The target is an ImmA/IrrE family metallo-endopeptidase from Bacillota, possibly a single domain of it. Proteins of this family typically use a metal ion to cut other proteins.

Target sequence: MLVSLLSNEINEQDYLVEHNAKIIYKKLPKRIYGFVFRYRNICLIVINWNISKEKKKKTLLHEFAHIELSHLDKQKQLLEFSIENIEDEADRYIKFIID

The binder is a small protein of 94 residues.

Starting design: GLFKPFGVTLNPIVEILIVIVKIILSLKNISVSDDEFSRLEDRMHALVREALRRLERVPDNPEDRRRVRREAYEALMNAAREFARRIRRRARRQ

Folding the sequences together gives this model.
Amino acid sequence: MLVSLLSNEINEQDYLVEHNAKIIYKKLPKRIYGFVFRYRNICLIVINWNISKEKKKKTLLHEFAHIELSHLDKQKQLLEFSIENIEDEADRYIKFIID
Amino acid sequence: GLFKPFGVTLNPIVEILIVIVKIILSLKNISVSDDEFSRLEDRMHALVREALRRLERVPDNPEDRRRVRREAYEALMNAAREFARRIRRRARRQ
């Protein structure tokens, strides 16, 4: 659970194992910070190697929010709503938890 | 600041889909040349240009605009799937 991760009740590795997720760092264009997709029950989180350490951390939390909000289970609807709507929902969830 | 969100949205999707295809094929230990990925990328950019052309012709109606975007996403996803399927078939013959 993302709340538990942010409160240090669990660590990042425990969060990844709980959600069957893996982090992959890849060189991407600077405008793409990261994304997440599901392949055969594995959540693959891709983070841009070429962005700052702080931005990598913020991006990782953003992708964790996608997993926690179950956005990947709504994949057929992602094409109908635009990425902005789903990204905005994840950002609001993170701000709510941190505050 | 707020510039043509549709065009910007579709171009990052092409780049993301290419990376996803690369990751999936890598997990299956299938090699694909840079030239083959370039052809997929060119195909996807052509689909984006067609979608932008269609959007210019659609009435200023949010529902019709969403339909054009949805069809463009589906076309991009289908191009990625067709590419992956073709590459997998080639790999099995080897």

How does it sit? Its first helix lies against target strands, with Ile16, Val19, Ile20, Ile23, Ile24 and Leu27 facing a greasy surface that includes Phe35, Phe37 and Tyr39. At one end of this row, Glu15 pairs with the target's Arg31; at the other, Lys28 hydrogen-bonds to Tyr39 but sits near the like-charged Arg40. The third helix adds Arg70 against Glu80 and Tyr73 against Leu79.

Every structure and every binding effect here is computed by a model; nothing has been measured. Each variant is compared with the parent sequence, the best design so far, which is at first the starting design.

## Glu15 to Asp

Glu15, on helix 1, touches the target's Pro29 and Ile32 and forms a salt bridge with Arg31. What happens if the acid stays but its arm shortens, as in E15D?

Prediction: computed binding stays level, so the parent sequence is kept. Asp15 retains the salt bridge and Ile32 but loses Pro29. Probably the preserved charge makes up for the shorter reach.

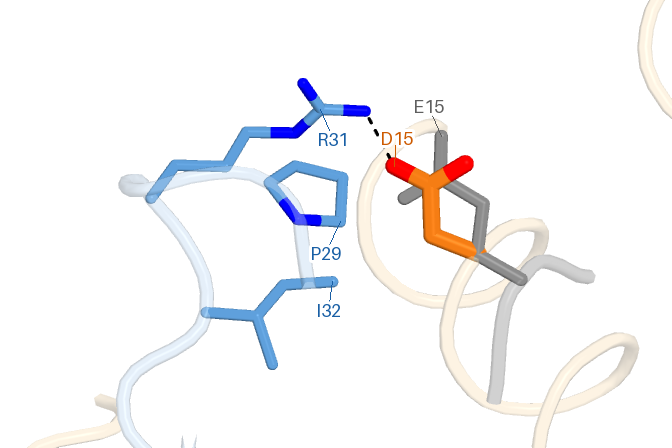
E15D beside the target's Pro29, Arg31 and Ile32, with the old side chain in gray, the new one in orange and the target's residues in blue. The close-ups each come from a single predicted structure, whose polar contacts are dashed; the text goes by what most predictions agree on, which may be fewer bonds.

## Glu15 to Ala

What if the same position loses its charge altogether, through E15A?

Prediction: the effect is neutral, and the parent sequence is unchanged. Ala15 keeps only Pro29, giving up Ile32 and the Arg31 salt bridge. Meanwhile the binder's Met77 gains contact with Leu79 as the pose shifts, which may offset the loss.

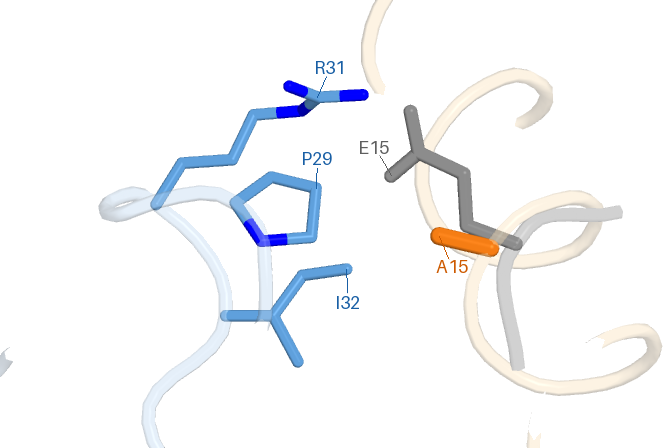
E15A at the target's Pro29, Arg31 and Ile32.

## Ile20 to Trp

Ile20, mid-helix, rests on the target's Phe35 and Phe37. Can a much larger aromatic ring, I20W, take its place?

Prediction: no real change in computed binding, and the parent sequence stays. Trp20 touches the same two phenylalanines after a small shift in pose. A plausible reason is that its large, mostly nonpolar ring still suits greasy neighbors.

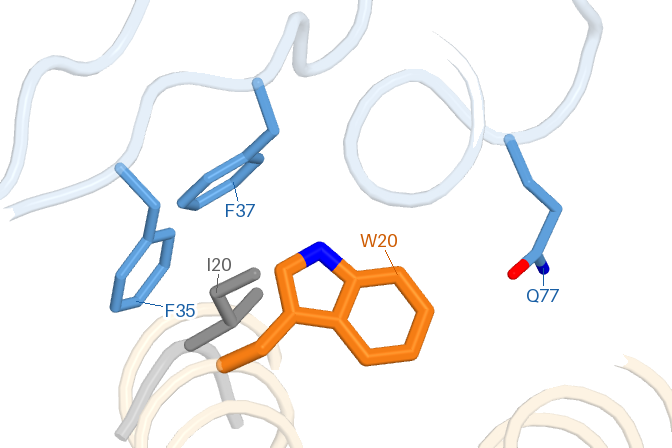
I20W over the target's Phe35 and Phe37, with Gln77 nearby.

## Ile16 to Val

Ile16 packs against the target's Ile32 and Phe35. Does trimming it slightly, with I16V, matter?

Prediction: the variant comes out even with the parent sequence, which is retained. Val16 holds both contacts in a slightly moved pose. The two side chains are both nonpolar and close in size, which likely explains the tolerance.

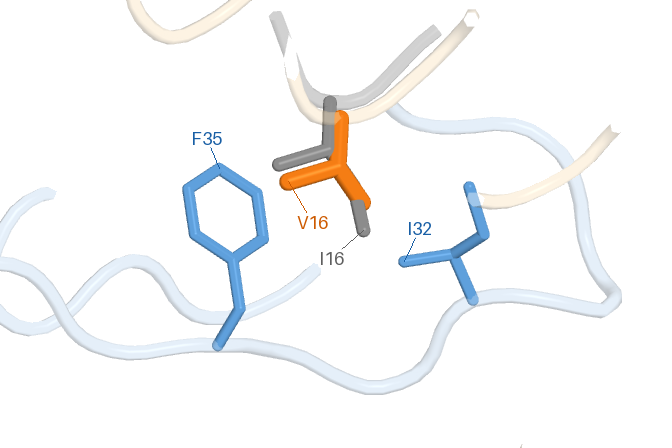
I16V against the target's Ile32 and Phe35.

## Ile23 to Phe

Ile23 lies between the target's Ile24 and Phe37. Would an aromatic side chain, I23F, serve there?

Prediction: computed binding goes down, and the parent sequence stands. The model finds no reliable placement for the complex, so there are no new contacts to read. Phe is bulkier than Ile, and crowding is one possible cause.

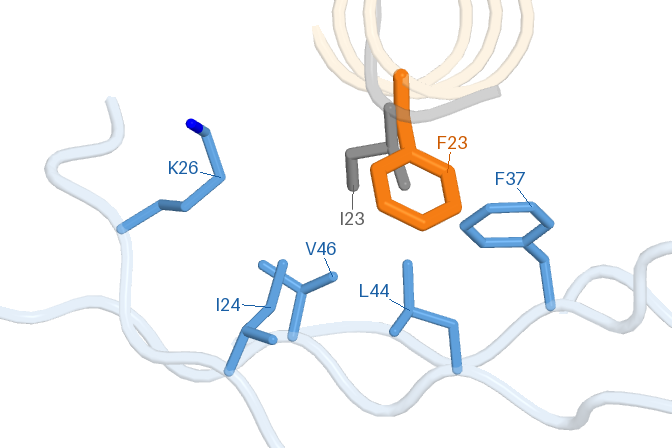
I23F near the target's Ile24, Lys26, Phe37, Leu44 and Val46.

## Gly1 to Ser

Gly1, in the loop at the binder's start, has no steady contact with the target. What does G1S do?

Prediction: the effect is neutral despite new contacts, and the parent sequence is kept. The backbone of residue 1 now hydrogen-bonds with the backbone of the target's Gly34 and also to Glu63, while Ser1 rests against Glu87. The contacts don't explain why this brings no gain.

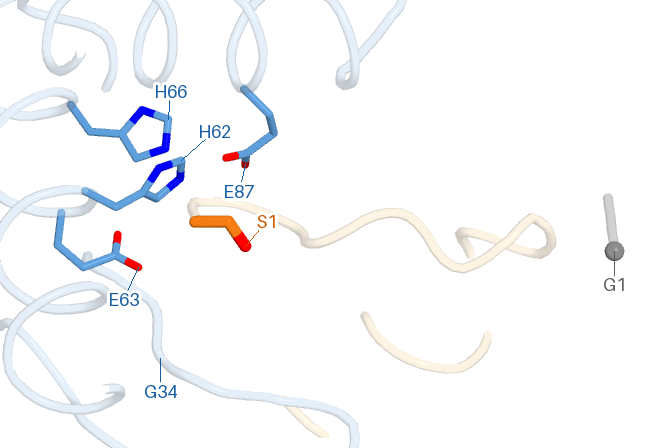
G1S near the target's Gly34, His62, Glu63, His66 and Glu87, with the old binder laid onto the new pose.

## Glu15 to Leu

Back at position 15, what if the acid becomes a greasy side chain, E15L?

Prediction: computed binding is essentially unmoved, and the parent sequence remains. Leu15 still covers Pro29 and Ile32 but has no salt bridge with Arg31, while Met77 gains Leu79. With Asp, Ala and Leu all neutral here, the charge seems dispensable in this pose.

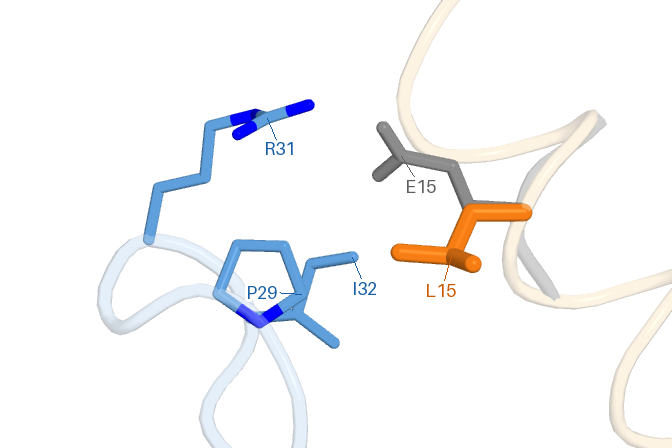
E15L beside the target's Pro29, Arg31 and Ile32.

## Ile20 to Tyr

Trp20 has been tried above the target's Phe35 and Phe37. How does another aromatic, I20Y, compare?

Prediction: the effect is negative, so the parent sequence is not replaced. No trustworthy pose emerges, and the old contacts cannot be traced to new ones. Since Trp was tolerated, size alone is a poor explanation; Tyr's polar hydroxyl among greasy residues may contribute.

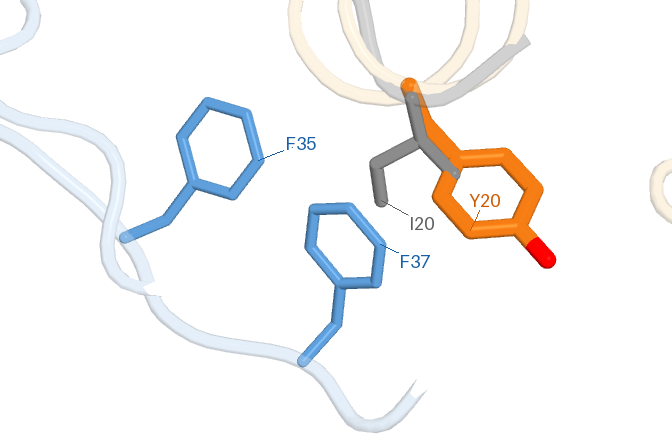
I20Y at the target's Phe35 and Phe37.

## Ile16 to Tyr

Val was tried at position 16, beside the target's Ile32 and Phe35. What about the larger, more polar I16Y?

Prediction: computed binding drops, leaving the parent sequence in place. Again the model cannot settle the complex, so the fate of both contacts is unknown. Tyr's added bulk and hydroxyl may suit this nonpolar spot less well than Ile or Val.

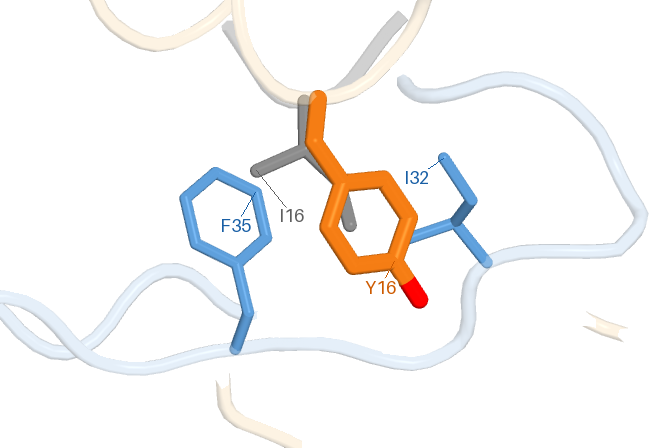
I16Y near the target's Ile32 and Phe35.

## Tyr73 to Leu

Tyr73, on helix 3, leans on the target's Leu79. What follows if its ring is replaced by a smaller, wholly nonpolar side chain, Y73L?

Prediction: computed binding goes up by a large margin, and Y73L joins the parent sequence. Leu73 leaves Leu79 for Ile94 as the binder shifts. On helix 1, Ile13 now meets Phe81, while Leu17 and Ile20 reach Phe96. The smaller side chain may let the helices settle closer to this greasy patch.

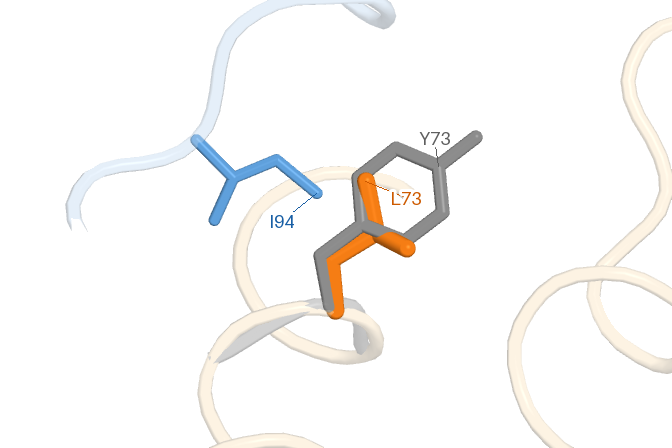
Y73L at the target's Ile94, with the old binder laid onto the new pose.

## Met77 to Phe

In the new parent sequence, Met77 on helix 3 packs against the target's Ile94 and Phe96. Does an aromatic ring, M77F, do the same job?

Prediction: the effect is negative, and the parent sequence holds. Phe77 has no steady contact with the target, and the pose moves. Perhaps the stiffer ring cannot adapt to the space that flexible Met fills.

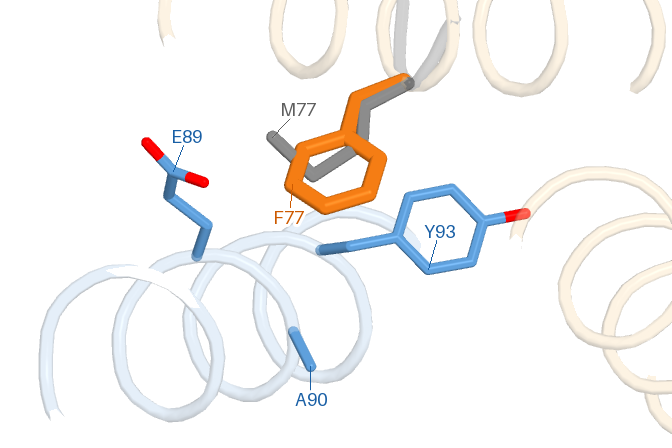
M77F near the target's Glu89, Ala90 and Tyr93, with the old binder laid onto the new pose.

## Ile13 to Leu

Ile13 now touches the target's Phe81. Is its isomer an equal substitute, as in I13L?

Prediction: computed binding falls sharply, so the parent sequence is kept. Leu13 contacts Ile83 instead of Phe81, and the binder adopts a different pose. Both side chains are nonpolar and equal in size, so only their shape differs; the contacts do not show why that costs so much.

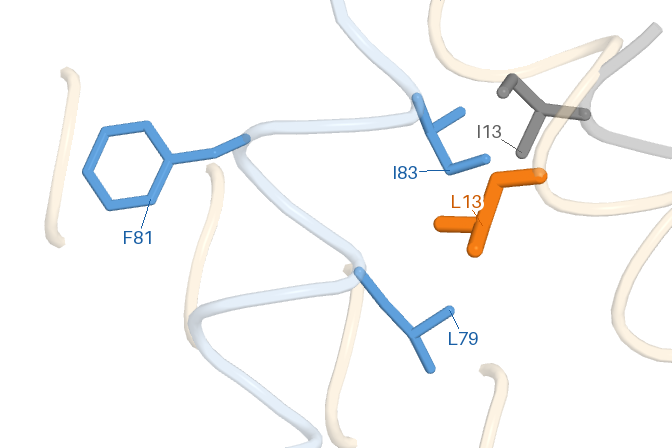
I13L among the target's Leu79, Phe81 and Ile83.

## Ile13 to Pro

What if the same helical position receives a proline, I13P?

Prediction: a strongly negative effect, with no change to the parent sequence. Pro13 makes only slight contact with Leu79. Neighbors suffer too: Pro12 loses Arg31, Ile16 loses Phe81 and Leu17 loses Phe96. New contacts, including a Glu15–Arg31 salt bridge, don't compensate. Proline fits poorly inside helices, which may be the cause.

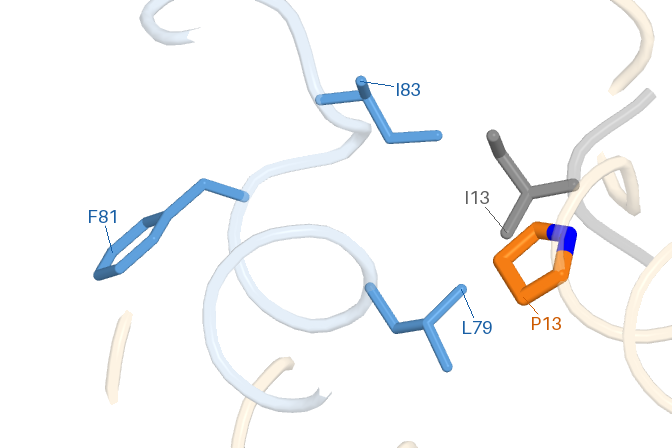
I13P among the target's Leu79, Phe81 and Ile83.

## Lys28 to Trp

Lys28 sits near the target's Arg40, and like charges repel. Does a neutral aromatic, K28W, help?

Prediction: computed binding goes down, by a lot, and the parent sequence persists. Trp28 does gain a hydrogen bond to Tyr39, and Glu15 pairs with Arg31. However, Ile13 loses Phe81, while Leu17 and Ile20 lose Phe96. The bulky ring may push the helix out of its better position.

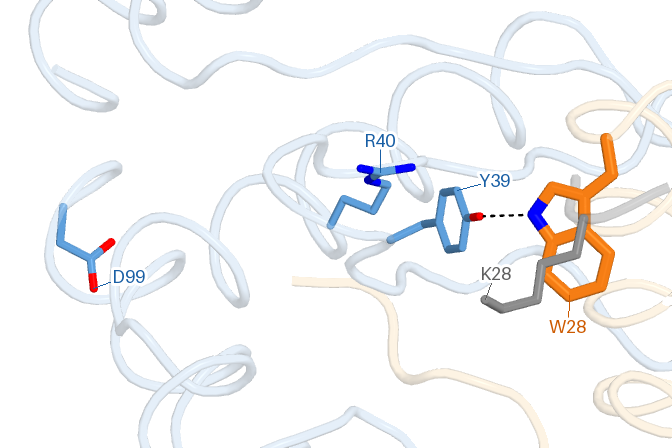
K28W near the target's Tyr39, Arg40 and Asp99.

## Ile24 to Val

Ile24 packs against the target's Phe37, Tyr39 and Ile98. Can it be trimmed, with I24V?

Prediction: the effect is negative and large, so the parent sequence stays. Val24 keeps only Tyr39. Ile13 and Ile16 also lose Phe81, and Leu17 loses Phe96, though Arg70 gains Glu80 and Val19 gains Leu28. Val's shorter side chain probably fills this site less well.

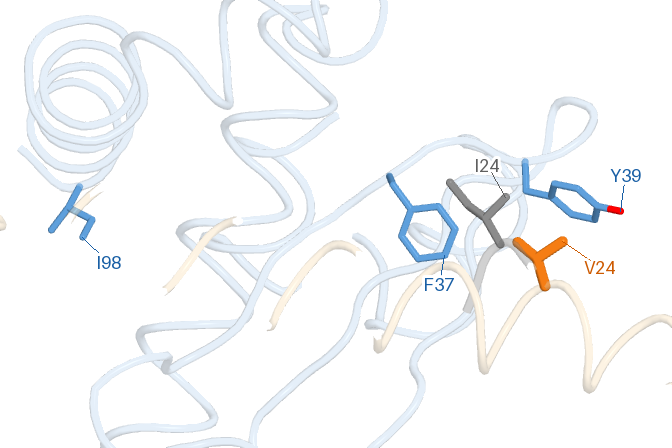
I24V near the target's Phe37, Tyr39 and Ile98.

## Ile20 to Arg

In the current parent sequence, Ile20 touches the target's Phe35, Phe37, Leu79 and Phe96. What does a long, charged side chain do there, I20R?

Prediction: computed binding declines, and the parent sequence is retained. Arg20 keeps the first two contacts but loses Leu79 and Phe96. Pro12 also loses Ile32, and Ile13 and Ile16 lose Phe81. A positive charge is likely a poor match for such a greasy surface.

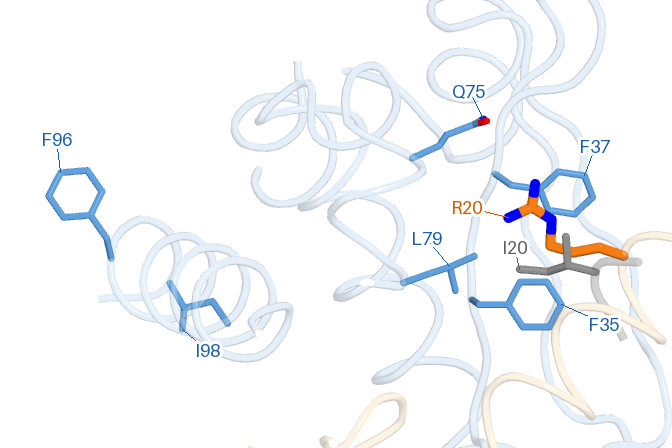
I20R among the target's Phe35, Phe37, Gln75, Leu79, Phe96 and Ile98.

## Pro12 to Ser

Pro12, near the start of helix 1, packs on the target's Arg31, Ile32 and Ile83. What if it becomes small and polar, P12S?

Prediction: a strongly positive effect, and P12S enters the parent sequence. Ser12 keeps Ile32 and Ile83 and hydrogen-bonds to Arg31, a link proline's side chain cannot make. Elsewhere, Met77 gains Ile97 and Ile98, and Arg88 forms a salt bridge with Asp99. Yet Leu17 loses Phe96, and Ile23 and Ile24 lose Phe37, so the hydrogen bond may be only part of the reason.

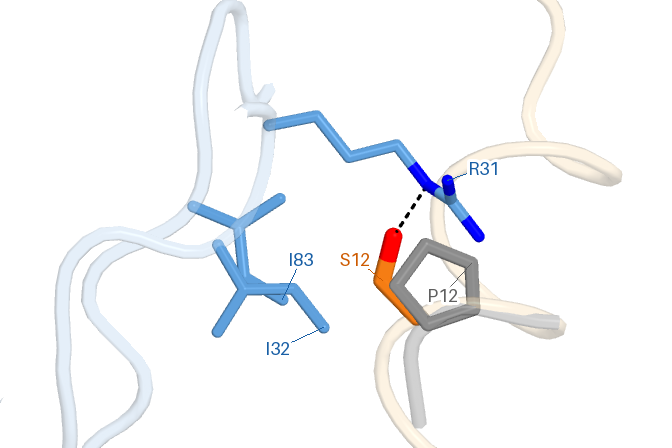
P12S beside the target's Arg31, Ile32 and Ile83.

## The best design

The best design carries Y73L and P12S, and its computed binding is far above that of the starting design.

Final sequence: GLFKPFGVTLNSIVEILIVIVKIILSLKNISVSDDEFSRLEDRMHALVREALRRLERVPDNPEDRRRVRREALEALMNAAREFARRIRRRARRQ

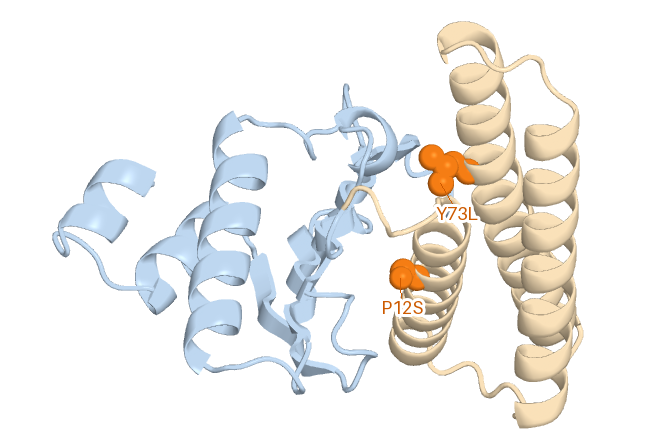
The whole complex, with the target in pale blue, the binder in pale orange and the side chains that differ from the start as orange spheres.

## What this target wants from a binder

The predictions favor a greasy first helix. Ile13, Ile16, Ile20 and Ile24 cover a surface built from the target's Ile32, Phe35, Phe37, Tyr39, Leu79, Phe81, Ile83, Phe96 and Ile98. Position 13 favors Ile over Leu or Pro, and position 24 favors Ile over Val. Position 16 accepts Val but not Tyr. Position 20 accepts Trp, at least in the starting design, but not Tyr or Arg. At position 23, Ile is preferred to Phe.

Helix 3 favors Leu at 73 and flexible Met at 77, where Phe does worse. At the edge, Ser12 can hydrogen-bond to Arg31, whereas the acid at 15 looked optional when it was tested in the starting design. Lys28 is predicted to be better than Trp, despite its proximity to Arg40.

The target's acidic residues offer partners for positive side chains: in the final model, Arg69 pairs with Asp88 and Asp91, and Arg88 with Asp99. Those arginines were never varied, so their value remains untested. What to avoid, on these predictions, is charge or a tyrosine hydroxyl in the greasy center, proline at position 13, and bulky rings where the fit is tight.